# Covering the Trp31 face of an LSM domain-containing protein with an antibody Fv

The binder covered a mixed surface on an LSM domain-containing protein from Hexamita inflata. A nonpolar center, built around a tryptophan and an isoleucine, was bordered by lysines, a glutamate and several uncharged polar residues. The heavy-chain lay mostly over the charged border, while the light-chain covered much of the nonpolar part. The structures were computed, and so was the direction of every binding change; no measurement has confirmed either.

Residues were numbered sequentially along each chain shown.

Target: MDINSATDLLKIALQEKVKVYITDGSEIIGWLIAYDEQQNLVLKNATTKYLGIEKHFQTLFIRANNLKFLSKLDLSKEM

Starting design, VH and VL: VH: EVQLVQSGAEVKKPGASVKVSCKASGYTSTNYLFYWVRQAPGQGLEWIGEIDADDKRTNFNEKFKSRATLTVDTSTSTAYLELSSLRSEDTAVYYCARHRRDMYWGQGTLVTVSS VL: DIQMTQSPSSLSASVGDRVTITCKASQNVIQLVAWFQQKPGKAPKGLIRSGNILVSGVPSRFSGSGSGTDFTLTISSLQPEDFATYYCQQMLYDPYTFGQGTKVEIK

Structure prediction before any mutation:
């Protein structure tokens, strides 16, 4: 897996469940379904967590200005 | 390689319910959305809904929301679609699919609703 | 609901031809369009996701392009095994609607 830029990482994460860390300390878990060249994101089935409060959004738009970093969330289980 | 194997064909009368199963085998995880799609004879494809295998949250095509139930048994890696109050226009092949960067589909389950 | 309109509804082409199928969304779907191939009596098979990303194991003669409302599936050199019906699907707004299909026949 070659990752040459932040855009390359986002392309690899498309249609993956990701954890997004927001500059205000919020954490968001959801499915990355779109991004643009400014790295604005669209997640679906997203859950936000901020100061212990969880909220659910069917579709959530995240502006690049608020994005701290993103990681793929691998929820593998042994079978 | 992931395989999705669906339950066998069903014949139902109007007003009944049907429950279609979709068992995943091979490498498995809870990091998937299970999609359900149907195709009436000679017709195109219609999205029914989806379930997130991790948090069990669902999203439905509003057309089906009052009659459809989606579940996942993670211990058996099996997703289920239950459709109640069946009508003749529900006759279709019902497909499950697992959507991630790989797009796997089950073989389909024919449900026939006839009086 | 977002309407996905495919063009053409059917086409005939020769082995080796470049084939182009278009899909127009009634609203902006960014790039969240998938393309599927379905042969008679078989389940659909994913070809392209997120507008232009080739699904693993799909031959490189298949490609996708477009964003916003206008999307294209291209088969660069049609092969005999490409005889099938092709569907687009938007995946941004529920319900995740499919196009009506394009039947590709090989002369």
């Amino acid at each position: 897996m070659d990752i040459n830029s932040a855009t390359d990482l986002l392309k690899i994460a498309l249609q993956e469940k990701v954890k997004v860390y927001i500059t205000d300390g919020s954490e968001i878990i959801g499915w990355l379904i779109a991004y643009d060249e400014q790295q604005n994101l669209v997640l679906k089935n997203a859950t936000t967590k901020y100061l212990g409060i969880e909220k659910h959004f069917q579709t959530l738009f995240i502006r690049a200005n608020n994005l701290k970093f993103l990681s793929k969330l691998d929820l593998s289980k042994e079978m | 390689e992931v395989q999705l194997v669906q339950s066998g064909a069903e014949v139902k009368k109007p007003g009944a319910s049907v429950k279609v199963s979709c068992k995943a085998s091979g490498y498995t995880s809870t990091n998937y959305l299970f999609y359900w799609v149907r195709q009436a004879p000679g017709q195109g494809l219609e999205w029914i809904g989806e379930i997130d295998a991790d948090d069990k949250r669902t999203n439905f095509n509003e057309k089906f929301k009052s009659r459809a139930t989606l579940t996942v048994d993670t211990s058996t890696s099996t997703a289920y679609l239950e459709l109640s109050s069946l009508r003749s226009e529900d006759t279709a092949v019902y497909y499950c699919a697992r959507h991630r960067r790989d797009m796997y589909w089950g073989q389909g389950t024919l449900v026939t609703v006839s009086s | 609901d977002i309407q996905m309109t495919q063009s053409p509804s059917s086409l005939s082409a020769s082995v080796g031809d470049r084939v182009t199928i278009t899909c127009k969304a009634s609203q902006n779907v960014i790039q969240l369009v998938a393309w599927f191939q379905q042969k008679p009596g078989k389940a659909p098979k994913g070809l392209i996701r997120s507008g232009n990303i080739l699904v693993s194991g799909v031959p490189s003669r298949f490609s996708g392009s477009g964003s916003g409302t206008d999307f294209t599936l291209t088969i660069s050199s049609l092969q005999p095994e490409d005889f099938a019906t092709y569907y687009c699907q938007q995946m941004l707004y529920d319900p995740y609607t499919f196009g009506q299909g394009t039947k590709v026949e090989i002369k």

In the starting model, heavy-chain Glu50, Asp52, Asp54 and Asp55 faced target Lys44 and Lys17, and heavy-chain Arg100 and Arg101 paired with target Glu16. Heavy-chain Leu33 lay against target Trp31. Light-chain Leu32 and Leu92 covered target Ile33, with light-chain Ile30 on target Ala34 and Ile53 on target Lys11. This was the first parent sequence.

## 1. Heavy-chain p.Tyr32Arg

The first round made the replacement p.Tyr32Arg in CDR-H1. Predicted affinity was lower than for the parent sequence, which stayed unchanged. Tyr32 had only grazed target Trp31, and the model could not place Arg32 reliably. A likely reason is that a charged, flexible side chain was a poorer neighbor for an aromatic residue than tyrosine had been.

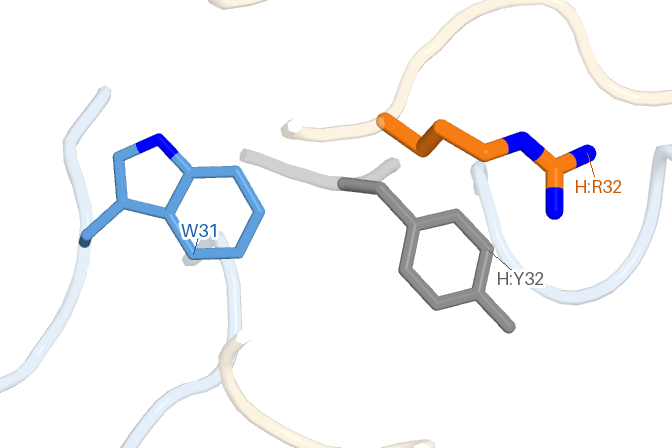
Heavy-chain p.Tyr32Arg beside target Trp31, with the old side chain in gray, the new one in orange and the target residue in blue. Here and below, any dashes link polar atoms that lie close in one sampled model; a bond that most other predictions lack is treated as absent in the text.

## 2. Light-chain p.Arg49Phe

This round made the replacement p.Arg49Phe, at a framework position beside CDR-L2. It came out level with the parent sequence in the prediction, so Arg49 was kept. The arginine side chain had hydrogen-bonded to the backbone of target Leu14; Phe49 rested on target Gln15 instead. Nearby, heavy-chain Arg101 gave up its salt bridge with target Glu16 and hydrogen-bonded to the backbones of target Lys11 and Leu14. The contacts gained may have offset those lost.

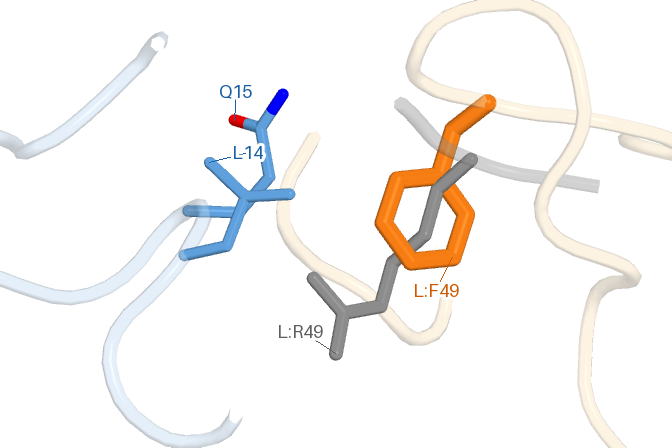
Light-chain p.Arg49Phe, with target Leu14 and Gln15.

## 3. Heavy-chain p.Arg57His

In CDR-H2, the replacement was p.Arg57His. Predicted affinity was essentially unchanged, and the parent sequence kept Arg57. Both side chains lay against target Asn45 and His56. Since the smaller histidine preserved these contacts, the full length of arginine was probably not needed here.

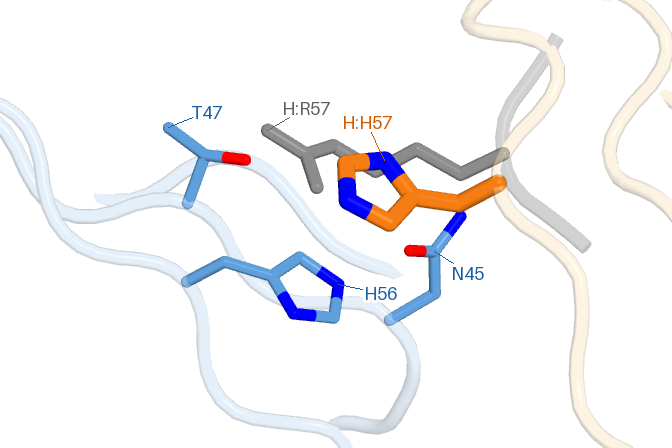
Heavy-chain p.Arg57His, with target Asn45, Thr47 and His56.

## 4. Heavy-chain p.Thr28Asp

The replacement p.Thr28Asp fell at the start of CDR-H1. The prediction put it on a par with the parent sequence, which was not altered. Thr28 had brushed target Lys77, and an acid might have been expected to pair with that lysine, but Asp28 made no lasting contact with the target. Heavy-chain Asn31 also lost its hydrogen bond to the backbone of target Leu73. The position was probably too marginal for its charge to matter much.

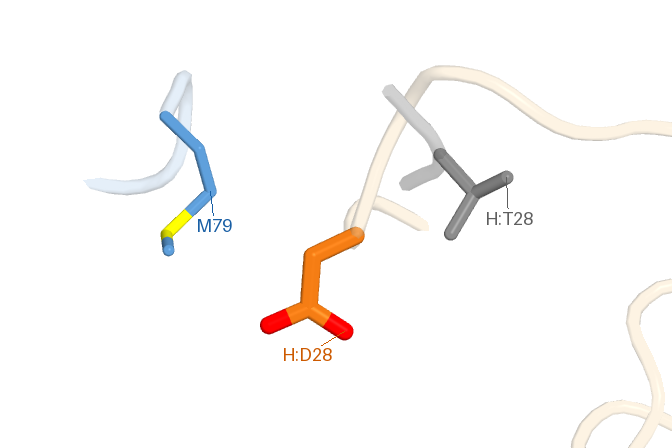
Heavy-chain p.Thr28Asp, with the old binder laid onto the new pose and target Met79 drawn.

## 5. Heavy-chain p.Asp52Met

Here CDR-H2 received the replacement p.Asp52Met. It came out far behind the parent sequence in the prediction, and Asp52 was retained. The aspartate had formed a salt bridge with target Lys17 and hydrogen bonds with target Trp31 and Asn45. Methionine cannot form that salt bridge, and its modelled placement was unreliable. Losing a negative charge beside a lysine probably accounts for part of the large drop.

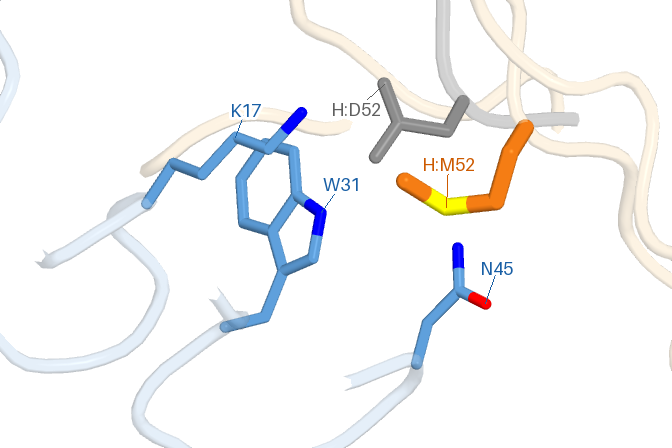
Heavy-chain p.Asp52Met, with target Lys17, Trp31 and Asn45.

## 6. Heavy-chain p.Leu33Phe

The replacement p.Leu33Phe changed the CDR-H1 residue facing target Trp31. Predicted affinity was higher, and Phe33 was carried forward in a new parent sequence. Leu33 had lain against Trp31 alone; Phe33 covered Trp31 and also reached target Lys44 and Asn45. The larger aromatic surface probably suited this spot better. The gain came even though light-chain Arg49 lost its hydrogen bond to the Leu14 backbone, and light-chain Tyr93 newly met target Phe61.

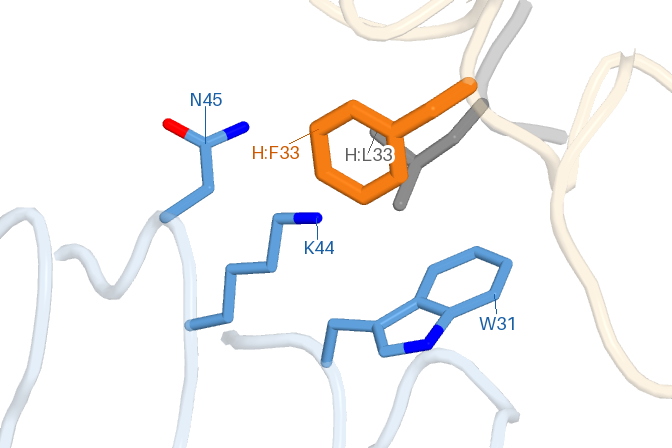
Heavy-chain p.Leu33Phe, with target Trp31, Lys44 and Asn45.

## 7. Heavy-chain p.His99Phe

At the start of CDR-H3, the round tested the replacement p.His99Phe. There was no meaningful change in predicted affinity, and His99 remained in the parent sequence. The histidine had made only slight contact with target Gln15 and Trp31, and Phe99 held no lasting contact with the target. An added aromatic ring probably brought little because it did not settle on the nonpolar surface.

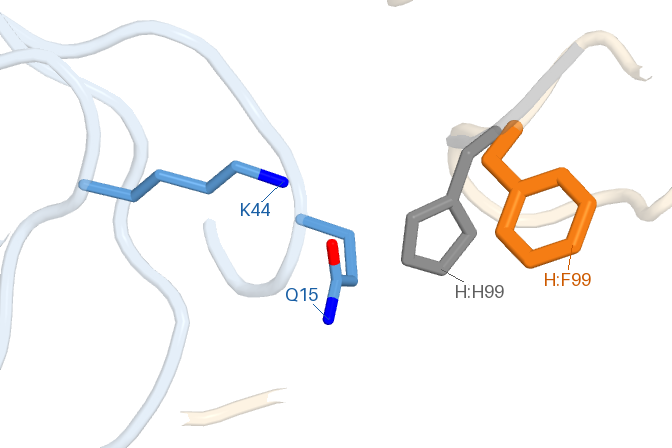
Heavy-chain p.His99Phe, with target Gln15 and Lys44.

## 8. Heavy-chain p.Arg100Met with light-chain p.Val55Glu

Two replacements were made together: p.Arg100Met in CDR-H3 and p.Val55Glu in CDR-L2. The pair came out ahead in the prediction, and both were carried into the parent sequence. Arg100 had paired with target Glu16 and touched Trp31. Met100 gave up the salt bridge but spread over target Gln15, Trp31 and Ile33. Neither Val55 nor Glu55 made lasting contact with the target.

Uncharged, nonpolar methionine plausibly suited the Trp31 and Ile33 surface, but the two effects were not separated. Elsewhere, light-chain Arg49 gained a hydrogen bond to Gln15 and light-chain Tyr96 gained one to Lys44, while heavy-chain Tyr35 lost its own bond to Lys44.

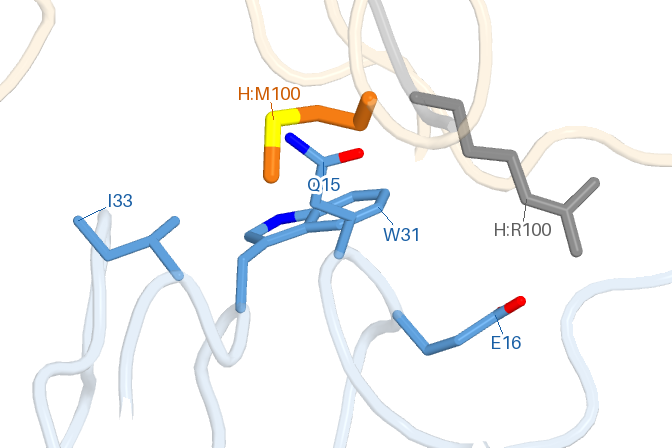
Heavy-chain p.Arg100Met, with target Gln15, Glu16, Trp31 and Ile33.

## 9. Light-chain p.Ser50Thr with p.Tyr96Arg

This round paired the replacement p.Ser50Thr in CDR-L2 with p.Tyr96Arg in CDR-L3. Predicted affinity was far lower, and neither was kept. Thr50 rested more firmly on target Gln15 than Ser50 had. Tyr96, however, had hydrogen-bonded to target Lys44, and Arg96 placed a second positive charge near that lysine. Repulsion there is a reasonable suspect, though the round could not assign the loss to one replacement. Heavy-chain Asp52 also lost its salt bridge with Lys17.

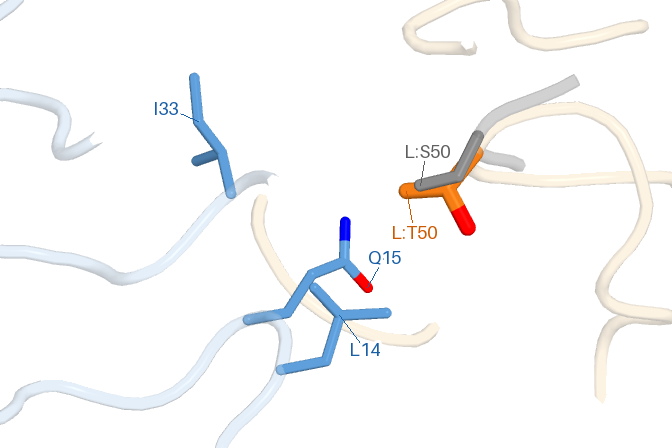
Light-chain p.Ser50Thr, with target Leu14, Gln15 and Ile33.

## 10. Heavy-chain p.Ser29Asp

CDR-H1 was changed by the replacement p.Ser29Asp. It neither gained nor lost noticeably in predicted affinity, so the parent sequence stood. Ser29 had skimmed target Leu75 and Ser76; Asp29 had no lasting target contact. Light-chain Leu32 picked up target Ala34, while heavy-chain Glu50 lost a hydrogen bond to target Gln58. As at position 28, an acid found no firm partner, which fits the flat result.

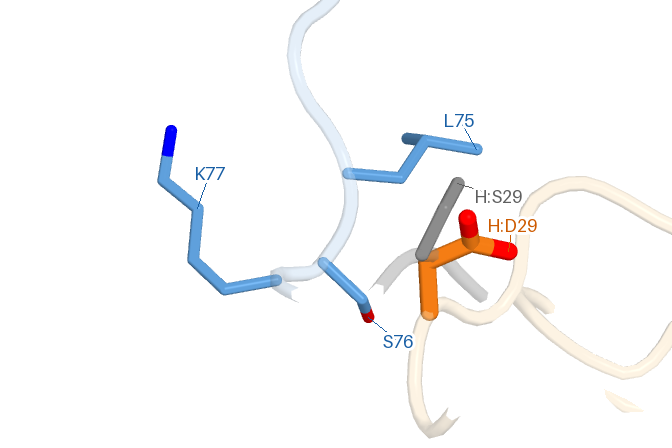
Heavy-chain p.Ser29Asp, with target Leu75, Ser76 and Lys77.

## 11. Heavy-chain p.Asp55Tyr

The replacement p.Asp55Tyr exchanged an acid for an aromatic residue in CDR-H2. In the prediction it came out far behind the parent sequence, which retained Asp55. The aspartate had formed a salt bridge with target Lys17 and a hydrogen bond with Asn45; Tyr55 made only faint contact with Lys17, Asn45 and Thr47. Heavy-chain Asp52 lost its own salt bridge with Lys17 as well. Removing negative charge near this lysine was probably costly, and new contacts from heavy-chain Arg101 to Trp31 and Leu75 did not make up for it.

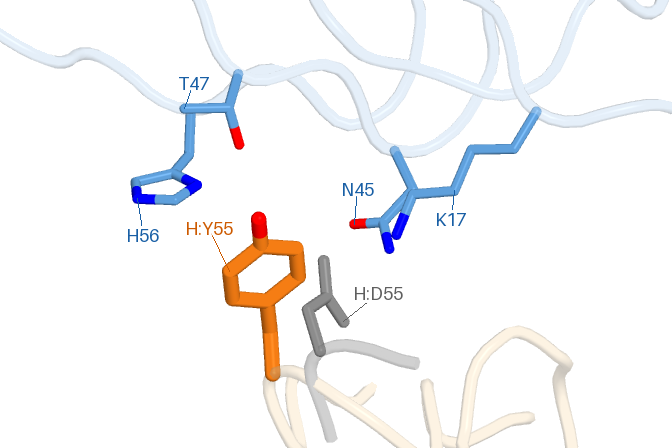
Heavy-chain p.Asp55Tyr, with target Lys17, Asn45, Thr47 and His56.

## 12. Heavy-chain p.Asn31Asp with p.Met100Arg

Two heavy-chain replacements were combined: p.Asn31Asp in CDR-H1 and p.Met100Arg in CDR-H3. Predicted affinity was far lower, so the parent sequence kept Asn31 and Met100. Asn31 had hydrogen-bonded to target Glu16 and touched Trp31 and Leu75, whereas Asp31 only grazed Trp31. Arg100 regained a salt bridge with Glu16 but gave up methionine's contacts with Gln15, Trp31 and Ile33.

An acid at position 31 may have been unwelcome near Glu16, and the lost nonpolar contact may also have counted. The round could not tell these apart.

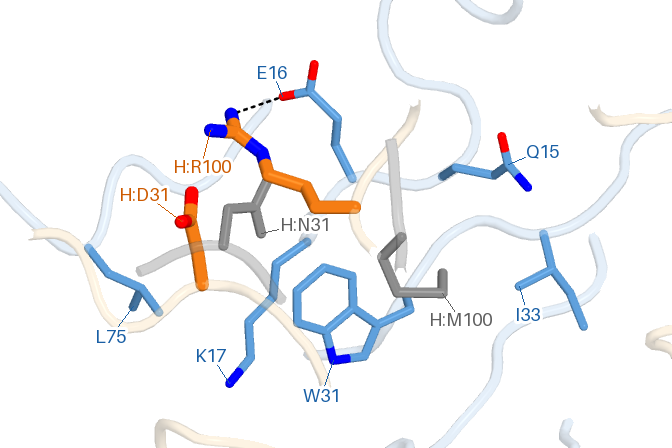
Heavy-chain p.Met100Arg and p.Asn31Asp, with target Gln15, Glu16, Lys17, Trp31, Ile33 and Leu75.

## 13. Light-chain p.Leu32Ala

In CDR-L1, the replacement was p.Leu32Ala. Predicted affinity was higher, and Ala32 joined the parent sequence. Leu32 had lain against target Ile33, which Ala32 scarcely reached. Heavy-chain Arg101 gained a backbone-to-backbone hydrogen bond with Gln15 and contacts with Trp31 and Leu75, but heavy-chain Asp52 lost its salt bridge with Lys17. With contacts both gained and lost, the model did not clearly explain the improvement.

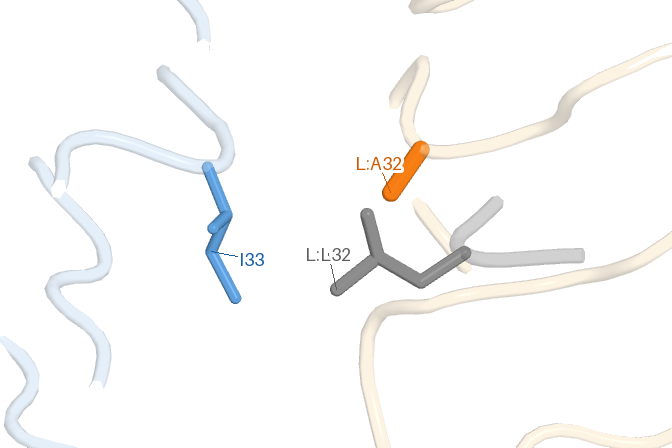
Light-chain p.Leu32Ala, with target Ile33.

## 14. Heavy-chain p.Arg101Gly

The replacement p.Arg101Gly removed a long charged side chain from CDR-H3. The prediction showed no real difference, and Arg101 stayed in the parent sequence. Arg101 had formed salt bridges with target Glu16 and Glu78 and lain against Trp31 and Leu75. Gly101 lost all of these, yet its backbone still hydrogen-bonded to Gln15. The arginine side chain therefore probably added little overall, despite its many contacts.

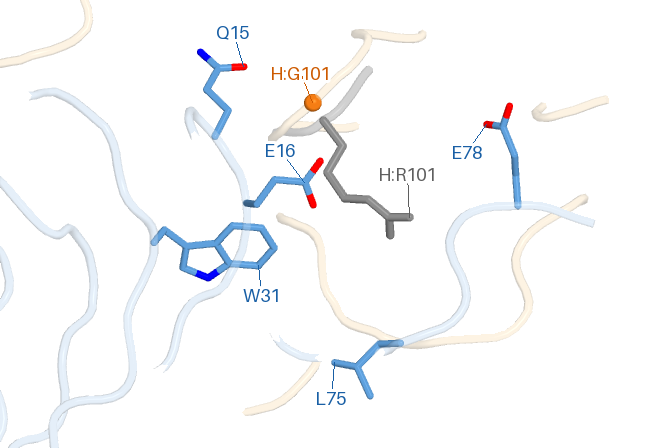
Heavy-chain p.Arg101Gly, with target Gln15, Glu16, Trp31, Leu75 and Glu78.

## 15. Light-chain p.Met91Gln

CDR-L3 received the replacement p.Met91Gln. It came out ahead of the parent sequence in the prediction and was carried forward. Met91 had barely met target Ile33, while Gln91 formed a hydrogen bond with target Gln15. A polar side chain probably suited this polar neighbor better. Light-chain Tyr93 also gained contact with target Thr59, although heavy-chain Arg57 lost its contact with Asn45.

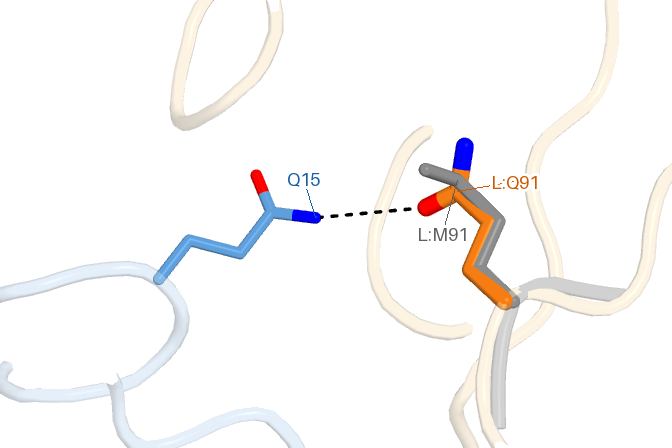
Light-chain p.Met91Gln, with target Gln15.

## The final design

The sequence from the last round was the best overall, with predicted affinity far higher than the starting design's. It carried heavy-chain p.Leu33Phe and p.Arg100Met, and light-chain p.Leu32Ala, p.Val55Glu and p.Met91Gln. In its model, Phe33 and Met100 covered target Trp31, Gln91 bonded to Gln15, and heavy-chain Glu50 and Asp54 held salt bridges with Lys44 and Lys17.

Final design, VH and VL: VH: EVQLVQSGAEVKKPGASVKVSCKASGYTSTNYFFYWVRQAPGQGLEWIGEIDADDKRTNFNEKFKSRATLTVDTSTSTAYLELSSLRSEDTAVYYCARHMRDMYWGQGTLVTVSS VL: DIQMTQSPSSLSASVGDRVTITCKASQNVIQAVAWFQQKPGKAPKGLIRSGNILESGVPSRFSGSGSGTDFTLTISSLQPEDFATYYCQQQLYDPYTFGQGTKVEIK

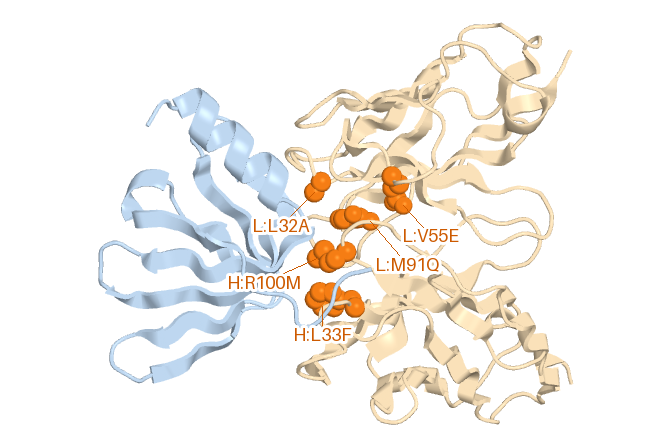
The whole final complex, with the target in pale blue, the binder in pale orange and the side chains that differ from the start as orange spheres.

## What this target wanted from a binder

The predictions favored a nonpolar center with acids at its lysine border. At heavy-chain position 33, an aromatic side chain was preferred to leucine over target Trp31. At heavy-chain position 100, methionine was favored over arginine, but only tentatively: both rounds that changed this residue also changed another.

Heavy-chain positions 52 and 55 called for aspartate near target Lys17 and Asn45, and replacing either with an uncharged residue was predicted to be very costly. The Asp52 salt bridge itself was not indispensable, since predicted affinity rose in round 13 when it was absent. Adding acids elsewhere was no general remedy: positions 28 and 29 gave nothing, and aspartate at position 31 was part of a pair that fared badly.

On the light-chain, position 91 favored a polar glutamine facing Gln15, and position 32 favored small alanine over leucine for reasons the contacts left unclear. Tyr96 was best kept near Lys44; arginine there was a suspected liability, though it was tested only alongside p.Ser50Thr. Arginine was also disfavored at heavy-chain position 32, beside Trp31.

Heavy-chain positions 57, 99 and 101 and light-chain position 49 tolerated the single replacements tried. They offered room for change, but little sign of gain. The predictions thus advised protecting the acids near Lys17, filling the Trp31 surface with nonpolar or aromatic side chains, and not judging a residue by its number of contacts alone.